Student: The target is an ABC transporter substrate-binding protein from an unclassified Mesorhizobium.

Target sequence: MRLVQETAAAIAQIRAQFSGRADQPLAVVSMFDDRHVRVYGKGSLFQDVLDRLSLTNAWTAPTDSWGFSMLGIEELVAIGEARVISLDPIPPHVKIRIDQSSLWANLPCVKAGNVRTIPPVWPFGGLAAATRFATFLARA

Starting binder: SGFRELFDAGRELQKSDKSDQEKYEELLRVAREISSDPKAASQMASIIYEPIMMGANLDELEEQLEKLVKRFQ

Computed backbone of the complex, before any changes:
């Protein structure tokens, strides 16, 4: 009870920080190798938090029962110049190879400078993870 | 079983002083013994890598991690 109320209050306070800035869609991703990403959508913790913050998920395609889709990196062309929130951890050599990738570099969202990395949030971590994500997103 | 080996590797790596990249590479090596599909192997390795880098208690997550790994074999 108290933890649920504290979470709702924290998210409500954080939501106010997005006032006047909350109109560009964003996607939440994990880069687990140099060719693929997980993108989180309907059914995920991240979608639930975005909804509570009145933010729009740029990834509207169906997801599996775990709330994500596994894509080739090139498929992110579908979100255009939307914001991308990249979750740590990214394995170091994966990060290096992505940073060297012309495929990644030529994505509209990357060329627009719209990619930000945030500290780790476990996608299945419940109410505490929801608050962590909202806090990190406000700072991105 | 393949999951058991991957999970056990994750627990040992979490206790180790290996670098982040060494931990990822060992998980990937074990995952490749489970699946010859590079995408599936990378996904299975990442499913264990992410929680150990976050300091999660793998024993508390065992059932959830097993279900995730098995979906991508």
């Amino acid at each position: 009870m108290r933890l649920v109320q504290e979470t709702a209050a924290a998210i409500a306070q954080i939501r106010a920080q997005f006032s006047g800035r909350a109109d560009q869609p964003l996607a939440v991703v994990s880069m687990f190798d140099d060719r693929h990403v997980r993108v989180y959508g309907k059914g995920s913790l991240f979608q639930d938090v975005l909804d509570r913050l009145s933010l729009t998920n740029a990834w509207t395609a169906p997801t599996d029962s775990w709330g994500f889709s596994m894509l080739g990196i090139e498929e992110l062309v579908a979100i255009g110049e939307a914001r991308v929130i990249s979750l740590d951890p990214i394995p170091p050599h994966v990060k290096i190879r992505i940073d060297q990738s012309s495929l990644w570099a030529n994505l509209p969202c990357v060329k627009a400078g719209n990619v930000r990395t945030i500290p780790p949030v476990w996608p299945f971590g419940g109410l505490a993870a929801a608050t962590r994500f909202a806090t990190f997103l406000a700072r991105a | 079983s393949g999951f058991r080996e991957l999970f056990d590797a994750g627990r040992e790596l979490q206790k180790s002083d290996k670098s982040d990249q060494e931990k990822y590479e060992e998980l990937l090596r074990v995952a490749r013994e489970i699946s010859s599909d590079p995408k599936a192997a990378s996904q299975m390795a990442s499913i264990i890598y992410e929680p150990i880098m976050m300091g999660a208690n793998l024993d508390e997550l065992e059932e959830q991690l097993e279900k995730l790994v098995k979906r991508f074999q």

Tutor: Every structure and binding outcome here is a prediction, with no measured affinity behind it.

Student: The binder's Ser42, in helix 3, rests on the target's Phe32 and Asp33 and hydrogen-bonds to Asp33. What does S42Y do?

Tutor: It is predicted to diminish binding sharply. Tyr42 touches Asp33 without the hydrogen bond, and the binder's Gln21 loses its bonds to the target's His93. The ring probably crowds a spot suited to a small polar group.

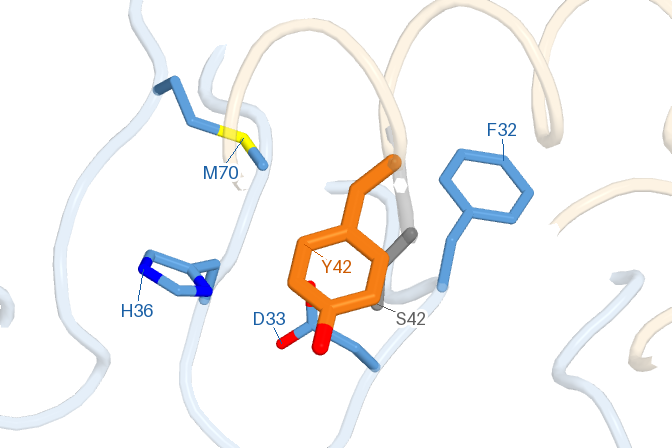
S42Y near the target's Phe32 and Asp33, with the old side chain gray, the new one orange and target residues blue. In every panel, a dashed line is a polar contact in that particular model; the text counts only contacts that most of the models share.

Student: What about Q21W, Y24M and Q43I together? In helix 2, Gln21 bonds to the target's His93 and Tyr24 to its Phe32 backbone. In helix 3, Gln43 bonds to its Arg38.

Tutor: This variant scores far below the start, with no reliable placement on the target. Removing three hydrogen-bonding side chains may be responsible, but their effects can't be separated.

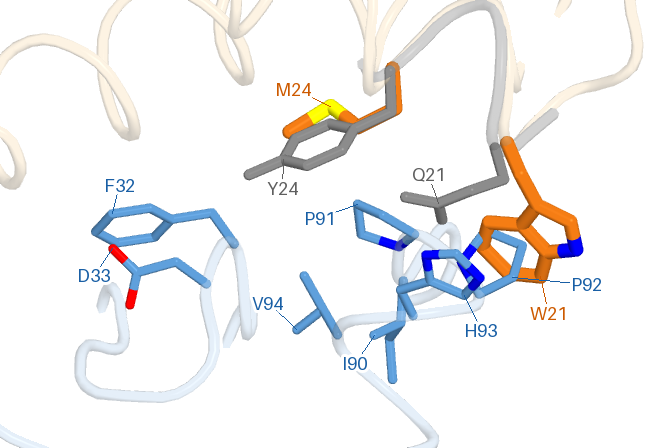
Q21W and Y24M laid onto the earlier design's pose, near the target's Phe32, Pro91 and His93.

Student: Next come E25Q, K39N and M54I. Glu25 grazes the target's His93, Lys39 lies against its His36 and Met70, and Met54 covers its Pro120, Val121 and Trp122.

Tutor: The variant is less likely to bind, by the model. Gln25 bonds to His93, but the binder's Gln21 stops doing so. Asn39 loses Met70 and Ile54 loses Val121, perhaps because both have less reach.

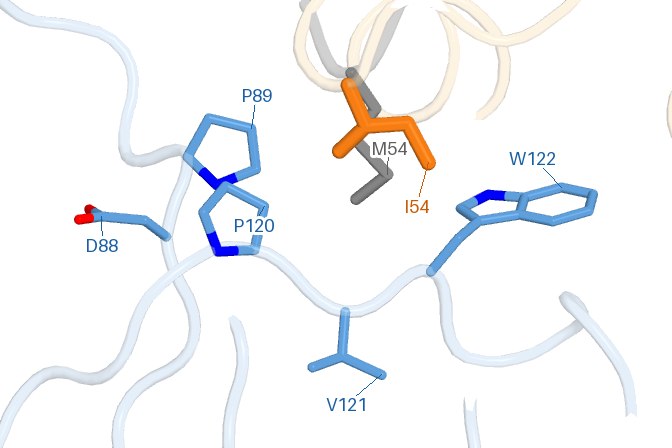
M54I beside the target's Pro120, Val121 and Trp122.

Student: And Q21L, K39T and E50D? Gln21 and Lys39 meet the target's His93 and His36 respectively, while Glu50, in helix 3, forms a salt bridge with its Arg38.

Tutor: Predicted binding falls steeply, and the binder's position becomes uncertain. Leucine can't make glutamine's hydrogen bonds, and aspartate may be too short for the bridge, though neither is tested alone.

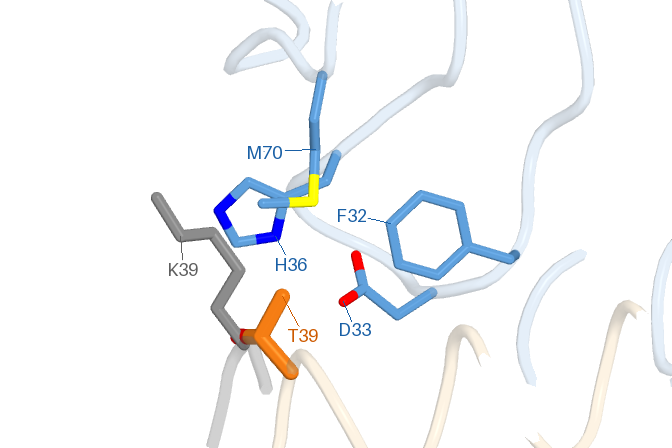
K39T near the target's His36 and Met70.

Student: Met44, in helix 3, has no lasting target contact. How does M44L fare?

Tutor: It is predicted to boost binding and becomes the working design. Leu44 also stays off the target, while the binder's Gln64 gains a bond to the target's Phe124 backbone. The effect is presumably indirect, perhaps through helix packing.

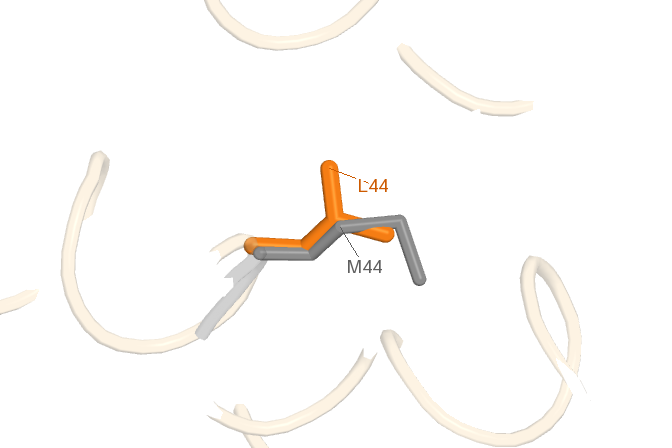
M44L, with no target residue near enough to draw.

Student: Now Q43L, I47P and P51L, all in helix 3. Gln43 contacts the target's Phe32, Arg38 and Met70. Ile47 brushes its Trp122, and Pro51 sits against that ring.

Tutor: The variant scores far below the working design, and no dependable complex emerges. A proline at 47 could disrupt the helix, but any of the mutations might contribute.

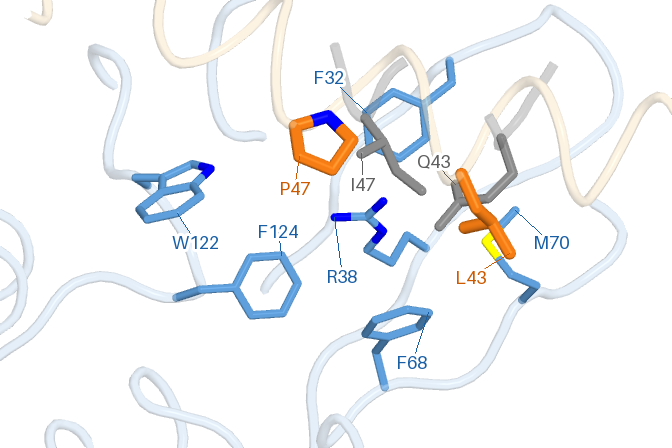
Q43L and I47P with the target's Phe32, Arg38 and Trp122.

Student: What about Q43L alone, replacing the glutamine that bonds to the target's Arg38?

Tutor: That is much less likely to bind, by the model. Leu43 touches only the target's Phe68, and the binder's Ser42 loses its bond to the target's Asp33. In this setting, leucine seems to unsettle the surrounding polar contacts.

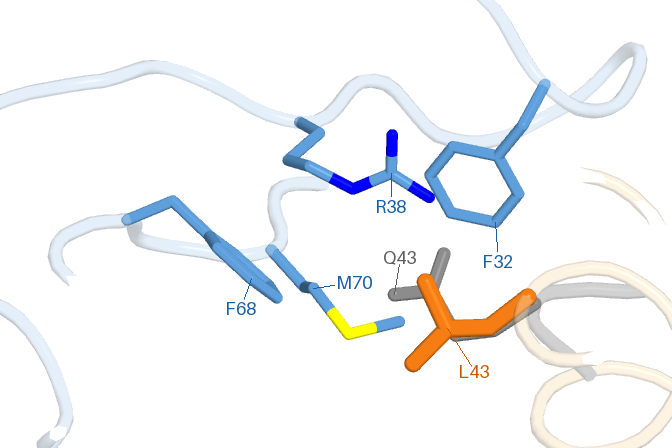
Q43L among the target's Phe32, Arg38, Phe68 and Met70.

Student: Then S46A, Y49I and Q64V? Ser46 bonds to the target's Arg38, Tyr49 lies on its Pro89 and Pro91, and Gln64, in helix 4, bonds to its Trp122 and Phe124.

Tutor: They are predicted to diminish binding greatly. Ala46 keeps a contact with the target's Phe32 but no hydrogen bond, Ile49 leaves the prolines, and Val64 hardly reaches Trp122. The losses probably add up.

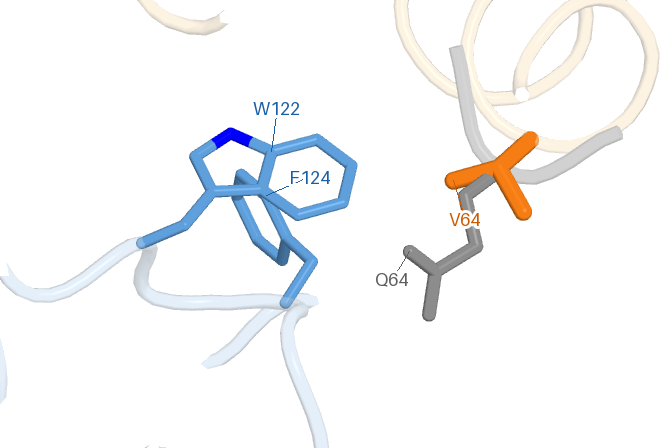
Q64V near the target's Trp122 and Phe124.

Student: And I47P by itself, where isoleucine only skims the target's Trp122?

Tutor: It scores far below the working design. Pro47 makes no stable contact, and the binder's Gln43 and Gln64 lose their bonds to the target's Arg38 and Trp122, respectively. Proline lacks a backbone NH, so it likely distorts this central helix.

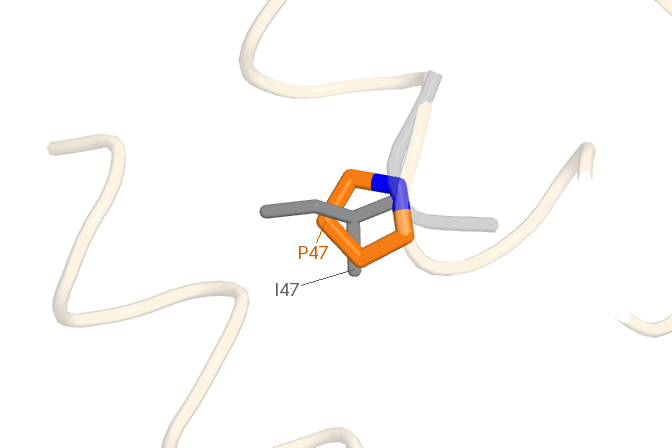
I47P, with no target residue within drawing range.

Student: How about Q21E, Q43N and L44M? The glutamines bond to the target's His93 and Arg38, and Leu44 has no steady partner there.

Tutor: Predicted binding is about level, so the working design stays. Glu21 nearly loses His93, while Asn43 bonds to Arg38 through both side chain and backbone. Gains and losses may cancel.

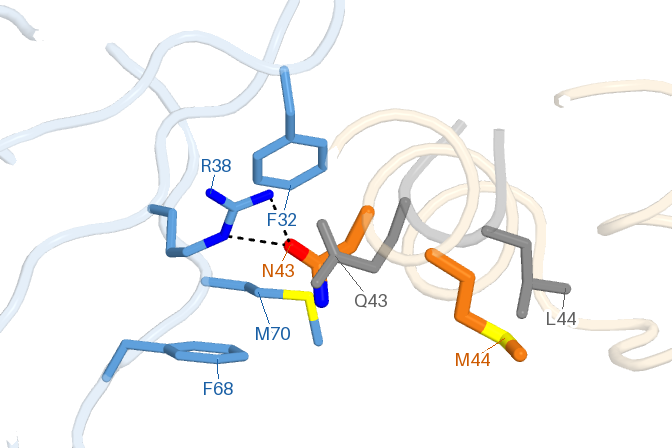
Q43N and L44M, with the target's Phe32, Arg38, Phe68 and Met70.

Student: Next are K39I, R71K and F72I. Lys39 touches the target's His36 and Met70. In helix 4, Arg71 pairs with its Asp64 and lies on its Trp66, and Phe72 meets its Phe68 and Met70.

Tutor: This variant scores below the working design. Ile39 keeps both partners, but Lys71 disengages and Ile72 shifts to the target's Ser65 and Trp66. Losing the salt bridge and the aromatic ring may explain the decline.

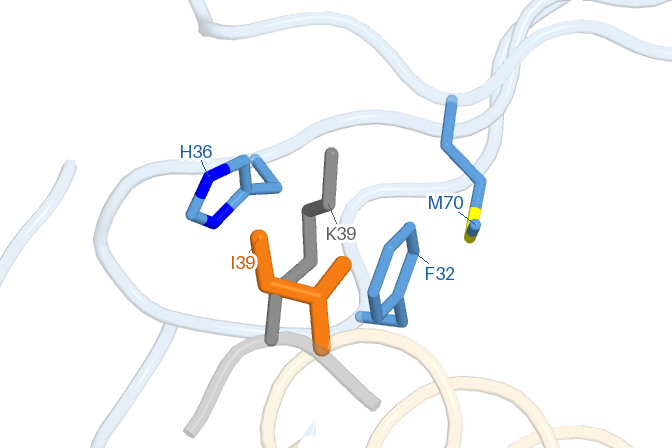
K39I beside the target's His36 and Met70.

Student: What happens with D20P, Q43L and L61Y? Asp20 touches the target's Pro92, Gln43 bonds to its Arg38, and Leu61, in helix 4, leans on its Trp122.

Tutor: The combination is more likely to bind, by the model, and becomes the working design. Pro20 keeps Pro92, Leu43 lies against the target's Arg38 and Met70, and Tyr61 spans its Trp122 and Gly125. Since Q43L alone scores poorly, its companions apparently offset it or change how it fits. Tyrosine's broader surface is a plausible, unproven contributor.

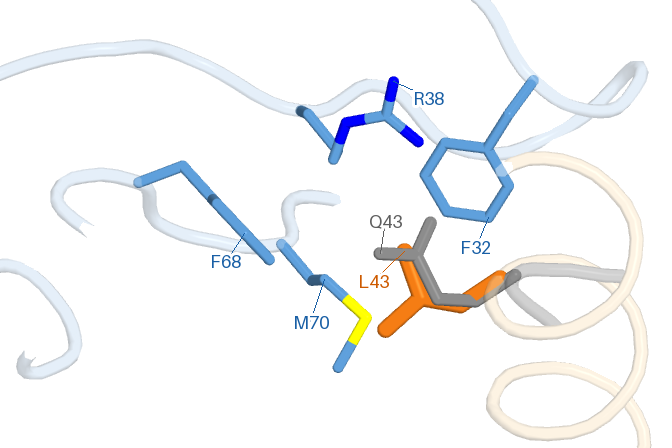
Q43L with the target's Arg38 and Met70.

Student: From there, P20D, S42Y and L65Y? Pro20 meets the target's Pro92, Ser42 bonds to its Asp33, and Leu65 touches its Trp122.

Tutor: Predicted binding drops a long way. Tyr65 adds a hydrogen bond to Trp122, but Asp20 leaves Pro92 and Tyr42 again lacks the Asp33 bond. S42Y is the main suspect, given its result alone.

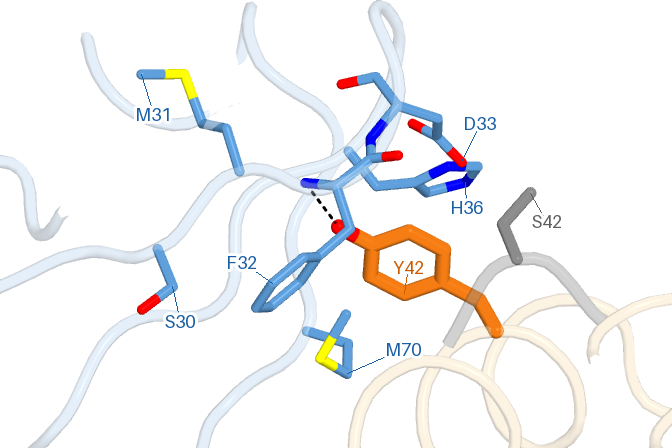
S42Y near the target's Phe32, Asp33 and His36.

Student: And R4K, P20D and P51L? Arg4, in helix 1, has no regular target contact, Pro20 rests on the target's Pro92, and Pro51 on its Trp122.

Tutor: This variant scores above the working design and replaces it. Lys4 stays off the target, Asp20 keeps Pro92, and Leu51 packs against Trp122. The binder's Ile47 now rests on that tryptophan too, and its Gln64 regains a bond to it. Removing a proline may help helix 3 settle there, though no variant isolates this.

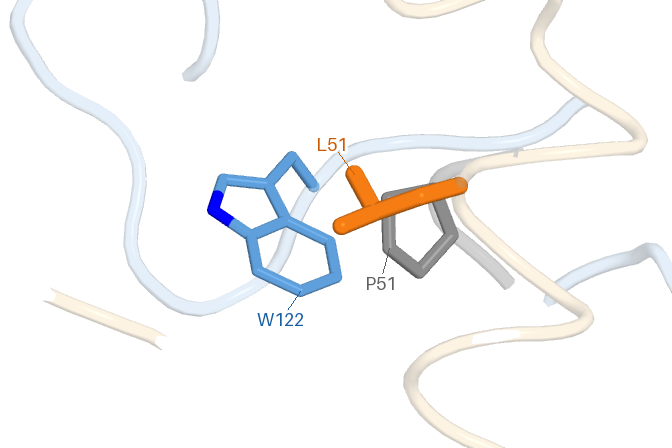
P51L beside the target's Trp122.

Student: Glu50 pairs with the target's Arg38 and touches its Pro89. What does E50I do?

Tutor: It scores about the same and isn't kept. Ile50 gives up the salt bridge but contacts the target's Phe32, Pro89, Trp122 and Pro123. Nonpolar packing seems to make up for the charge pair.

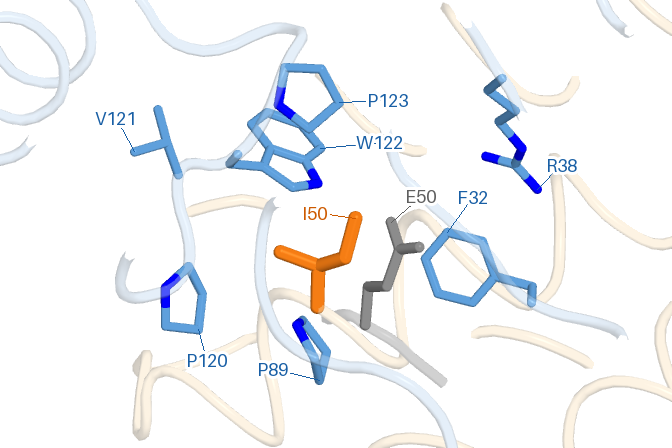
E50I among the target's Phe32, Arg38, Pro89 and Trp122.

Student: What of Y24Q, K39R and L51K? Tyr24 bonds to the target's Phe32 backbone and covers its Pro91 and Val94. Lys39 meets its Phe32, His36 and Met70, and Leu51 its Trp122.

Tutor: The variant is far less likely to bind, by the model, and has no trustworthy pose. Losing the tyrosine ring and putting a charge by Trp122 are both plausible causes.

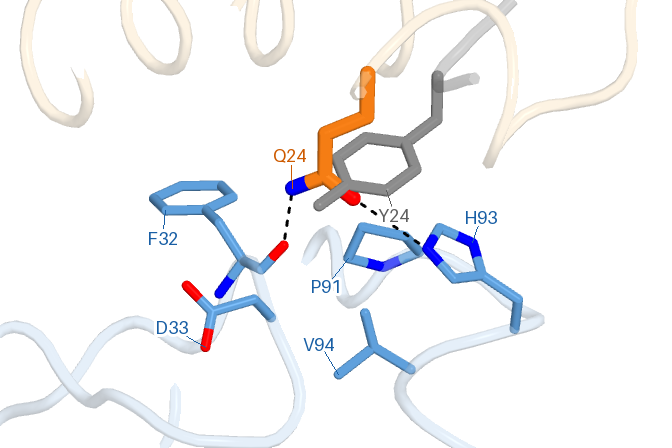
Y24Q near the target's Phe32, Pro91 and Val94.

Student: Which design comes out best overall?

Tutor: The one carrying R4K, Q43L, M44L, P51L and L61Y, with Asp20 restored. It scores far above the start, and its interface is predicted with confidence.

Final binder: SGFKELFDAGRELQKSDKSDQEKYEELLRVAREISSDPKAASLLASIIYELIMMGANLDEYEEQLEKLVKRFQ

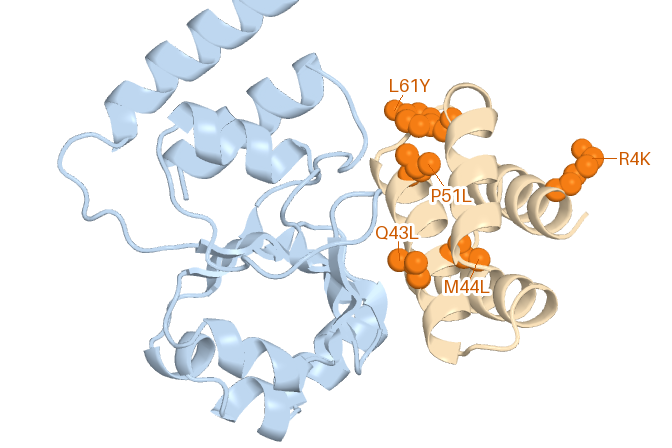
The final complex, with the target pale blue, the binder pale orange and side chains that differ from the start as orange spheres.

Student: So what does this target want from a binder?

Tutor: The predictions favor surrounding the target's Trp122 with the binder's Ile47, Leu51, Met54 and Tyr61, plus a hydrogen bond from Gln64. Around the target's Phe32, Asp33 and Arg38, they favor small polar serines at binder positions 42 and 46. Position 50 takes glutamate or isoleucine, and leucine at 43 scores well only with other mutations. Leucine is also preferred at 44, away from the target.

At the edges, the best design keeps Gln21 on the target's His93, Tyr24 and Tyr49 on its proline-rich loop, Arg71 on its Asp64, and Phe72 on its Phe68, though the evidence there comes from combined mutations. The predictions argue against tyrosine at 42, proline at 47, and stripping several hydrogen-bonding side chains at once.